# A minibinder against an archaeal HxlR-type helix-turn-helix protein

The starting design is a helical minibinder of 69 residues that lays its third helix across an archaeal HTH hxlR-type domain-containing protein. All structures and binding outcomes described here are computed predictions, not measurements.

Target sequence: MLNEKCYVEDLLTYLGKKWTLPILRYLFGHNKLRFNELMKHIGEITPRSLSQRLKELIGLGIINKQQFNEIPPRVEYSLTESGRDLTNFFKGLEEWGKKWGEKTFLKTQFYRDEMLLSIKRE

Starting design: HLSPATRELLAKFDAVVAEVGPGDTEEEQAKLLEGFLKLVKNDDDMDILGMYNAKLVEESDARAAARQQ

Folding the sequences together gives this model.
Amino acid sequence: MLNEKCYVEDLLTYLGKKWTLPILRYLFGHNKLRFNELMKHIGEITPRSLSQRLKELIGLGIINKQQFNEIPPRVEYSLTESGRDLTNFFKGLEEWGKKWGEKTFLKTQFYRDEMLLSIKRE
Amino acid sequence: HLSPATRELLAKFDAVVAEVGPGDTEEEQAKLLEGFLKLVKNDDDMDILGMYNAKLVEESDARAAARQQ
Repeated sequence: MLNEKCYVEDLLTYLGKKWTLPILRYLFGHNKLRFNELMKHIGEITPRSLSQRLKELIGLGIINKQQFNEIPPRVEYSLTESGRDLTNFFKGLEEWGKKWGEKTFLKTQFYRDEMLLSIKRE
Repeated sequence: HLSPATRELLAKFDAVVAEVGPGDTEEEQAKLLEGFLKLVKNDDDMDILGMYNAKLVEESDARAAARQQ
């Protein structure tokens, strides 16, 4: 008889979808954001994909949507209490970046720049 | 109350959907994206598109759920 369910696996299924972590990252860093602000922060996401991911995160209780009846109407997204608890892991990612980021990404940027200079000579 | 400009934009979004379809397929979604983005001029328009797309997503999910019945 098995009563156990690994909720981490369920969570990873949703977090692993494209754009979900970027959405949460920017909401972790801001109190609240409008749709256009999320589009700007993320960059290459389509409006349809953003709407779909937002619906999923709302359905999970991770983010909140609040609509204000203004002209034009204003909609804002923010983390719920559950969402703030979940996204605390970004603090660990930030600490990792402070310790390892320069070593990791400066080398990557240098390699990329070297390759670009080689291409231009051809 | 919606401004006249907002009502006009929403009507143009409706016209794109009427021509392309409601976005239930990837092909329709790609065509809708092209049509919608030609109509969005600023941040407020993008927010309005976000609200419009939320409705389309809800409707698409409802149709998919109905087919599962």

Early in helix 3, binder D43, D44 and D47 pair with target K40 and R34, while binder M46, L49 and M51 cover a nonpolar surface formed by target F35, M39, P47, P73 and V75. Further along, binder N53 and V57 meet target R48, and binder E58 and D61 pair with target K55. Helix 2 adds contacts around target T46, P47 and R48. Each new design is made from, and compared with, the best so far, called the working design.

## A54E

Binder A54, in helix 3, grazes target S51 and K65. Once A54E is made, the binder is predicted to grip the target more loosely than the starting design does. The glutamate forms a salt bridge with target K65 and a hydrogen bond to target Y77, but binder E58 loses its bridge to target K55. The new pairing may not repay that loss, and A54 stays.

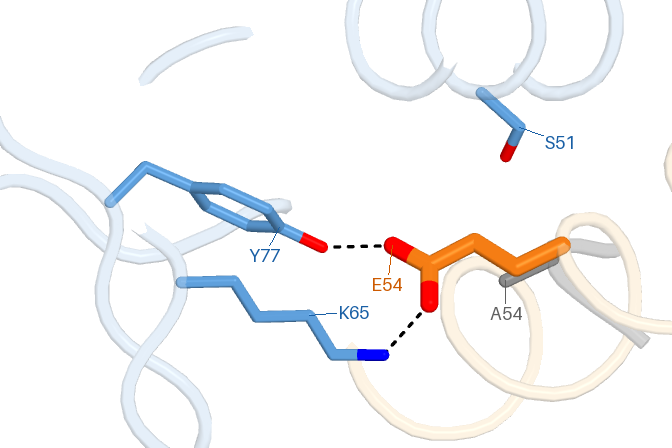
A54E beside target S51, K65 and Y77, with the old side chain gray, the new one orange and target residues blue. These views use one predicted model apiece and draw its polar contacts as dashes; the text counts only contacts that most of the models share.

## D43T/N53D

In helix 3, binder D43 touches target N36 and pairs with K40, while binder N53 rests on target R48. When D43T/N53D is modeled, the complex is strongly destabilized. No reliable pose emerges, and the pair is discarded. Removing the charge facing target K40 or partly burying a new one could be responsible.

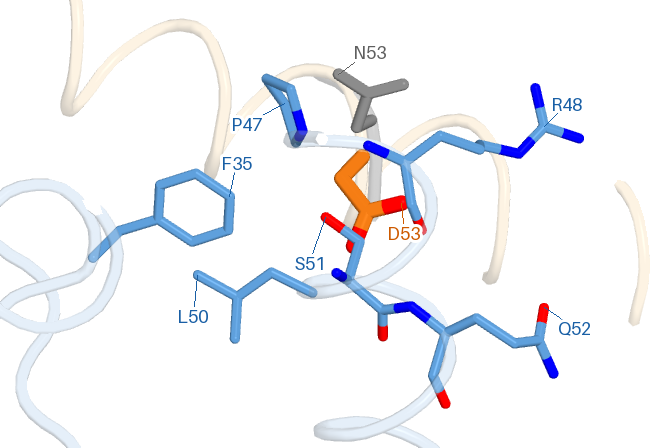
N53D overlaid on the earlier pose, among target F35, P47, R48, L50, S51 and Q52.

## V16I

Binder V16, in helix 1, has no consistent contact with the target. Following V16I, the complex shows improved predicted binding, and the mutation enters the working design. Isoleucine makes no lasting contact either, so the gain has no direct explanation at the interface. Better packing within the binder is one possibility.

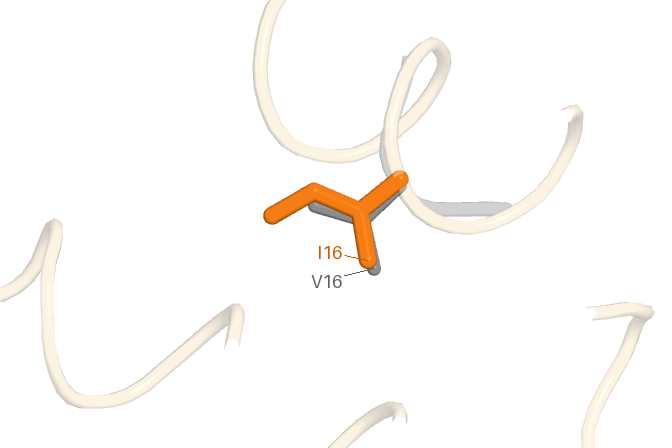
V16I, with no target residue near enough to draw.

## L33I/L56M

Here L33I/L56M is examined. Binder L33, in helix 2, lies against target T46 and P47, and binder L56, in helix 3, brushes target R48. Predicted binding is greatly diminished, and both leucines stay. I33 retains only the contact with target P47, M56 remains peripheral, and binder S60 gains a hydrogen bond to target R48. Isoleucine's branching near the backbone may fit poorly, although neither mutation is tested alone.

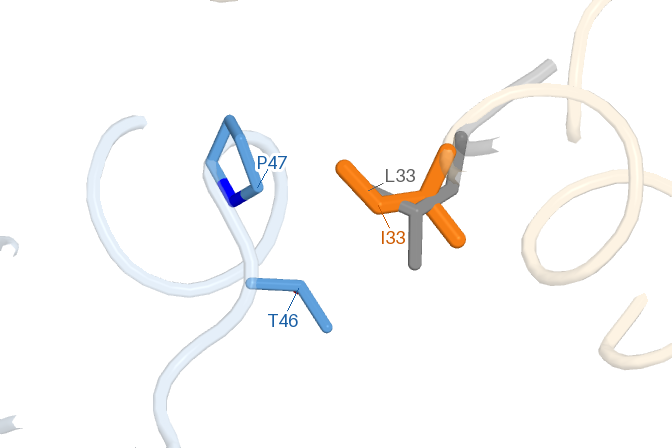
L33I beside target T46 and P47.

## M51I/E58D

In helix 3, binder M51 covers target P73 and V75, while binder E58 only skims target K55 in the working design. Introducing M51I/E58D gives an improvement in predicted binding, and both mutations are carried forward. I51 spans target P73, R74 and V75, and D58 forms a salt bridge with target K55. Binder D47 also gains contact with target R74, while the backbone of binder G50 loses a hydrogen bond to target S51. The gain could reflect snugger nonpolar packing, a better placed charge, or both.

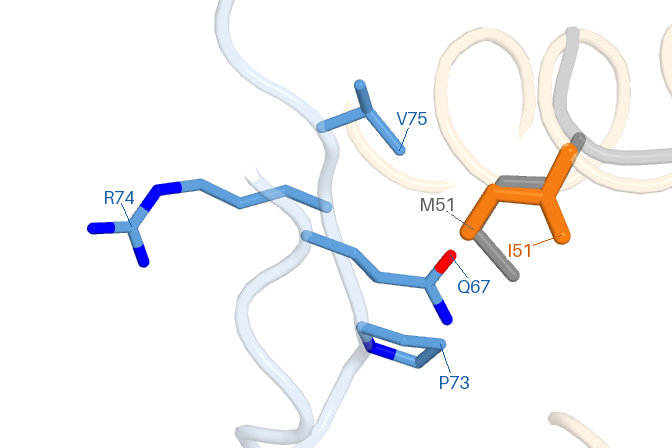
M51I beside target Q67, P73, R74 and V75.

## N53V

Binder N53 now sits against target P47 and R48. With N53V, the predicted affinity rises, and valine joins the working design. It keeps both contacts, although binder P22 loses a backbone hydrogen bond to target R48 and binder D44 loses its bridge to target R34. A proline ring and the aliphatic stem of an arginine probably suit a nonpolar neighbor better than an amide.

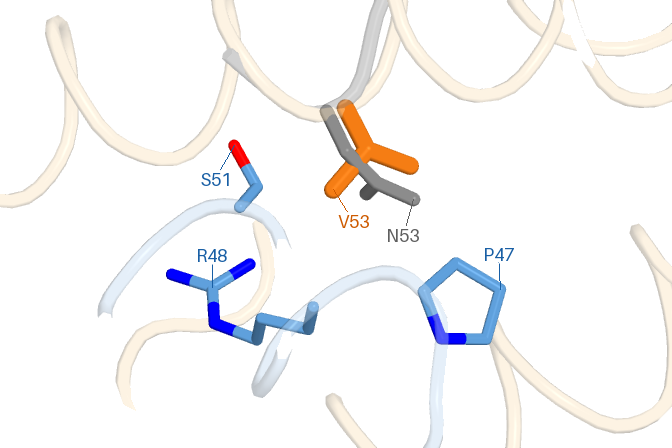
N53V beside target P47, R48 and S51.

## Q29A

Binder Q29, in helix 2, leans on target R48. Once Q29A is made, the binder is expected to hold the target about as tightly as before, so Q29 stays. Alanine hardly reaches target R48, and binder V57 also loses touch with it, suggesting that these particular contacts contribute little.

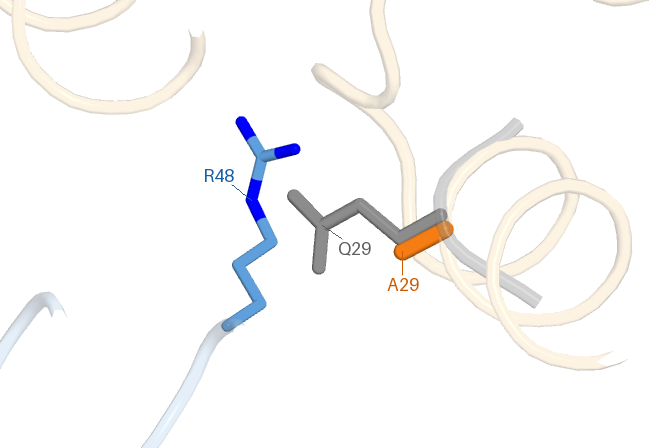
Q29A beside target R48.

## D43W/D44Q

Binder D43 contacts target N36 and K40, and binder D44 touches target P72. When D43W/D44Q is modeled, the complex is severely destabilized, and the pair is dropped. The binder cannot be placed with confidence. Removing two acids near target R34 and K40, or adding a bulky ring, may be the cause. Both designs that replace D43 fare badly, but each carries a second mutation.

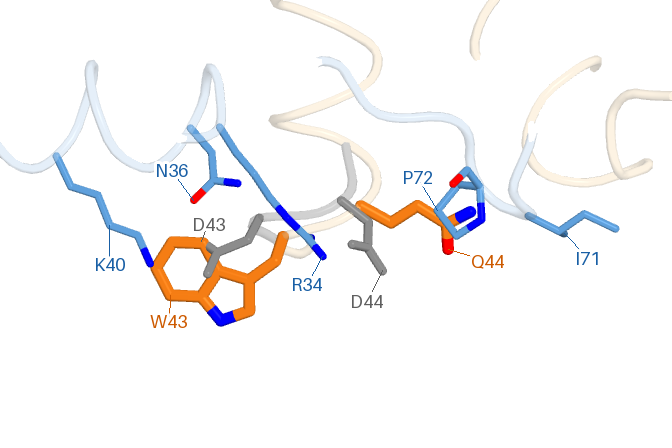
D43W/D44Q overlaid on the earlier pose, near target R34, N36, K40, I71 and P72.

## Q29D

This mutation puts an acid where binder Q29 meets target R48. Following Q29D, the complex shows essentially unchanged predicted binding, and glutamine is retained. Aspartate touches target R48 without forming a salt bridge. Binder P22 and D44 regain their bonds to target R48 and R34, respectively, while binder V57 loses its contact with target R48. Position 29 appears tolerant.

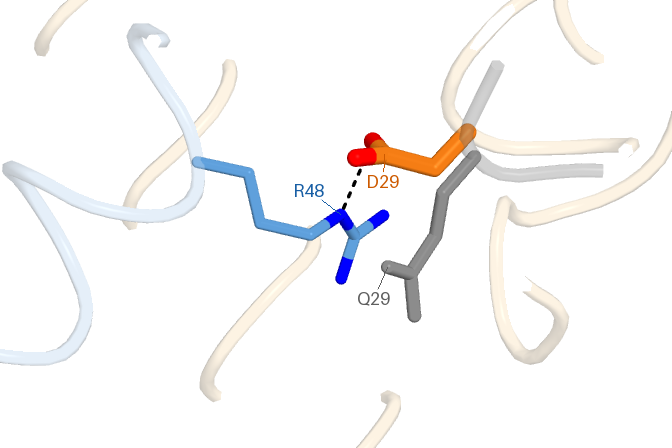
Q29D beside target R48.

## H1D

Here H1D is examined, in the binder's N-terminal loop, where histidine lightly touches target I71. Predicted binding is unaffected, and the mutation is not adopted. Aspartate makes the same marginal contact, so this terminus probably contributes little.

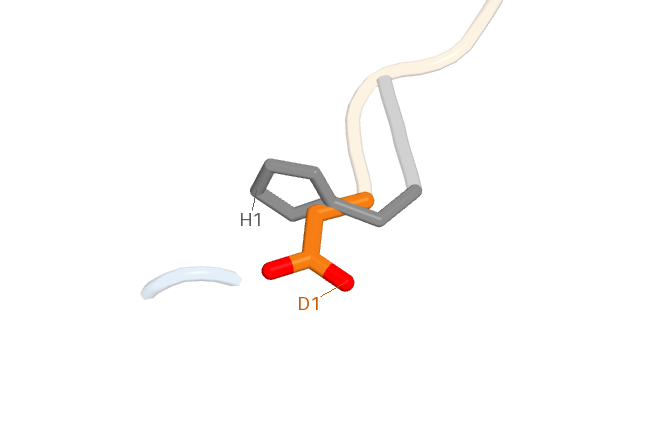
H1D, with no target residue near enough to draw.

## V57S

Binder V57, in helix 3, nestles against target R48 and Q52. Introducing V57S brings a steep decline in predicted binding, so valine stays. Serine forms a hydrogen bond to target Q52, but target R48 loses its packing with binder positions 53 and 57 and its bond to the backbone of binder G23. Valine's nonpolar bulk may help seat this part of the interface.

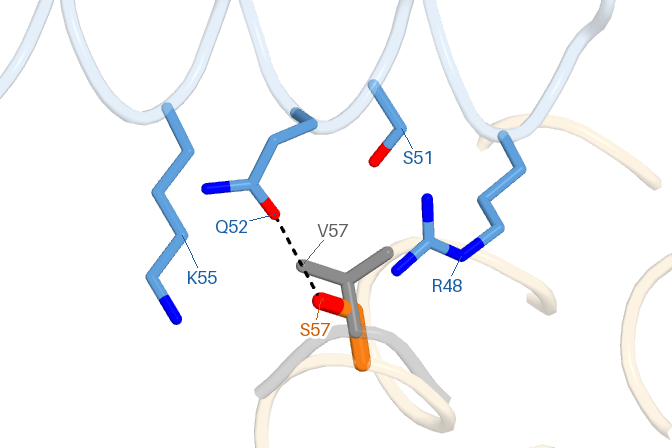
V57S beside target R48, S51, Q52 and K55.

## Q29W/D47Q

Binder Q29 touches target R48. Binder D47, in helix 3, forms a salt bridge with target R34 and hydrogen bonds to the backbone and side chain of target N36. With Q29W/D47Q, the predicted affinity falls sharply, and the pair is rejected. Q47 touches both partners but makes none of those bonds. Target R48 contacts W29 and gains a bridge to binder E26, but parts from binder G23 and V57. Binder I51 also loses target R74. The missing polar bonds are a plausible cause, though tryptophan may contribute.

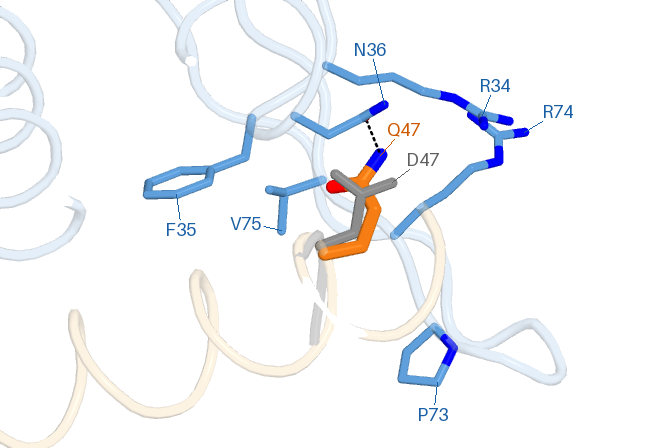
D47Q beside target R34, F35, N36 and R74.

## D47Q

This design changes only binder D47, the partner of target R34 and N36. Once D47Q is made, the binder is predicted to grip far more loosely, and the mutation is discarded. No dependable pose is found. Glutamine is thus damaging without Q29W, perhaps because it is both neutral and longer than aspartate.

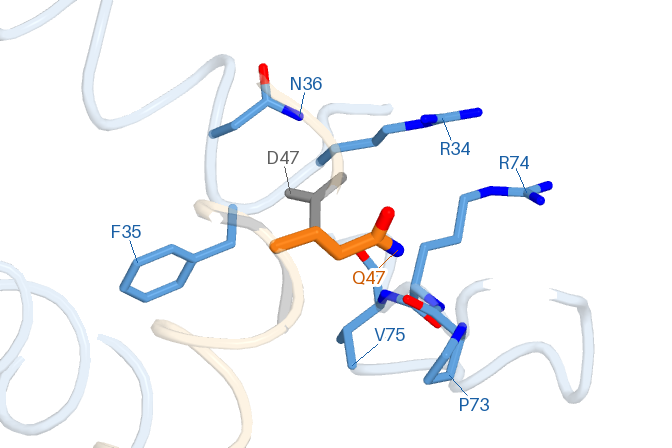
D47Q overlaid on the earlier pose, near target R34, F35, N36 and R74.

## D47E

D47E preserves the binder's charge at target R34 and N36 but adds a methylene group. When it is modeled, the complex is greatly destabilized, so aspartate stays. Glutamate still pairs with target R34 and touches N36 and R74, yet the hydrogen bonds to N36 disappear, and binder M46 loses target F35 and M39. Charge alone seems insufficient, with the longer side chain probably disturbing the nearby fit.

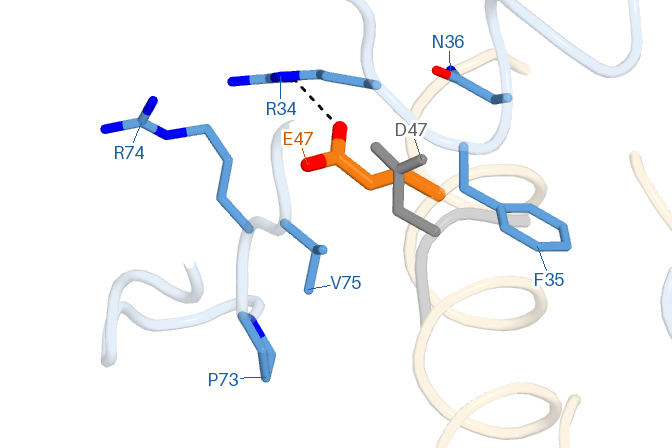
D47E beside target R34, F35, N36 and R74.

## I51R

Binder I51 lies across target P73, R74 and V75. Following I51R, the complex shows severely impaired predicted binding, and isoleucine is kept. There is no trustworthy pose to inspect, but a long cation is probably ill suited to a largely nonpolar patch that already includes an arginine.

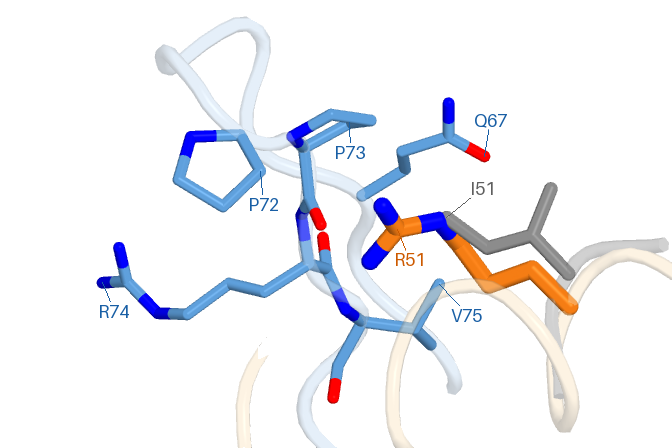
I51R overlaid on the earlier pose, near target Q67, P72, P73, R74 and V75.

## S60A

Here S60A is examined, at a binder position in helix 3 that just reaches target R48. Computed binding is about the same, and serine remains. Alanine is equally peripheral, and binder D44 recovers its bridge to target R34. The hydroxyl appears dispensable.

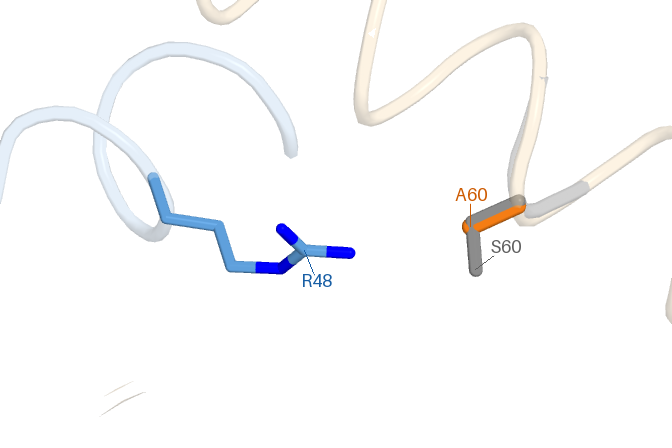
S60A beside target R48.

## D47S

D47S places a small hydroxyl side chain where the binder bonds to target R34 and N36. Introducing it produces a large decline in predicted binding, and it is not retained. The pose is uncertain, but serine presumably lacks the charge and reach to engage both partners.

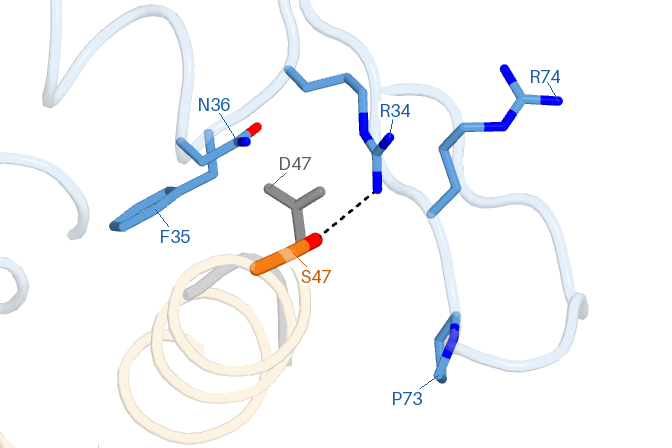
D47S overlaid on the earlier pose, near target R34, F35, N36 and R74.

## V16I/M51I/N53V/E58D

The best design overall carries these four mutations. It has a confidently modeled interface and is predicted to bind far better than the starting design.

Final design: HLSPATRELLAKFDAIVAEVGPGDTEEEQAKLLEGFLKLVKNDDDMDILGIYVAKLVDESDARAAARQQ

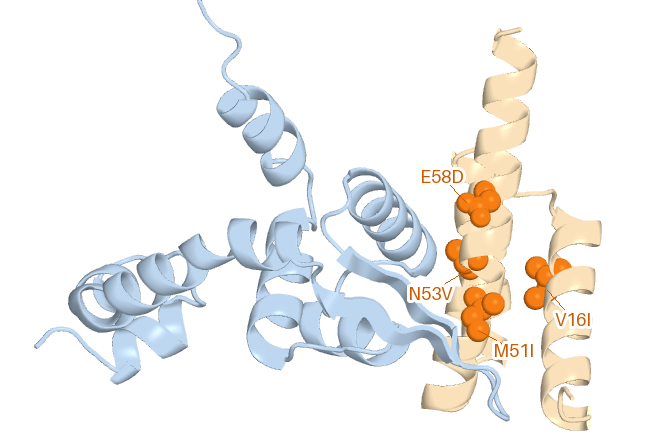
The final complex, with the target pale blue, the binder pale orange and the mutated side chains as orange spheres.

## What the predictions favor

The clearest preference is for aspartate at binder position 47, whose charge and length appear matched to target R34 and N36. Glutamate, glutamine and serine all fare far worse. Along the same helix, the predictions favor compact nonpolar side chains: binder I51 over target P73 to V75, binder V53 against target P47 and R48, and binder V57 against target R48 and Q52.

Acids flank this core, with binder D43 facing target K40 and binder D58 and D61 facing target K55. Support for binder D43, D58 and L33, and for I51 over methionine, comes only from paired mutations, while binder M46, L49 and D61 make contacts but are untested. Binder I16 helps without a steady target contact, and positions 1, 29 and 60 tolerate the single mutations tried.

The predictions argue against arginine at binder position 51, serine at 57 and glutamate at 54. On this surface, a new salt bridge or hydrogen bond may not be worth the established contacts it displaces.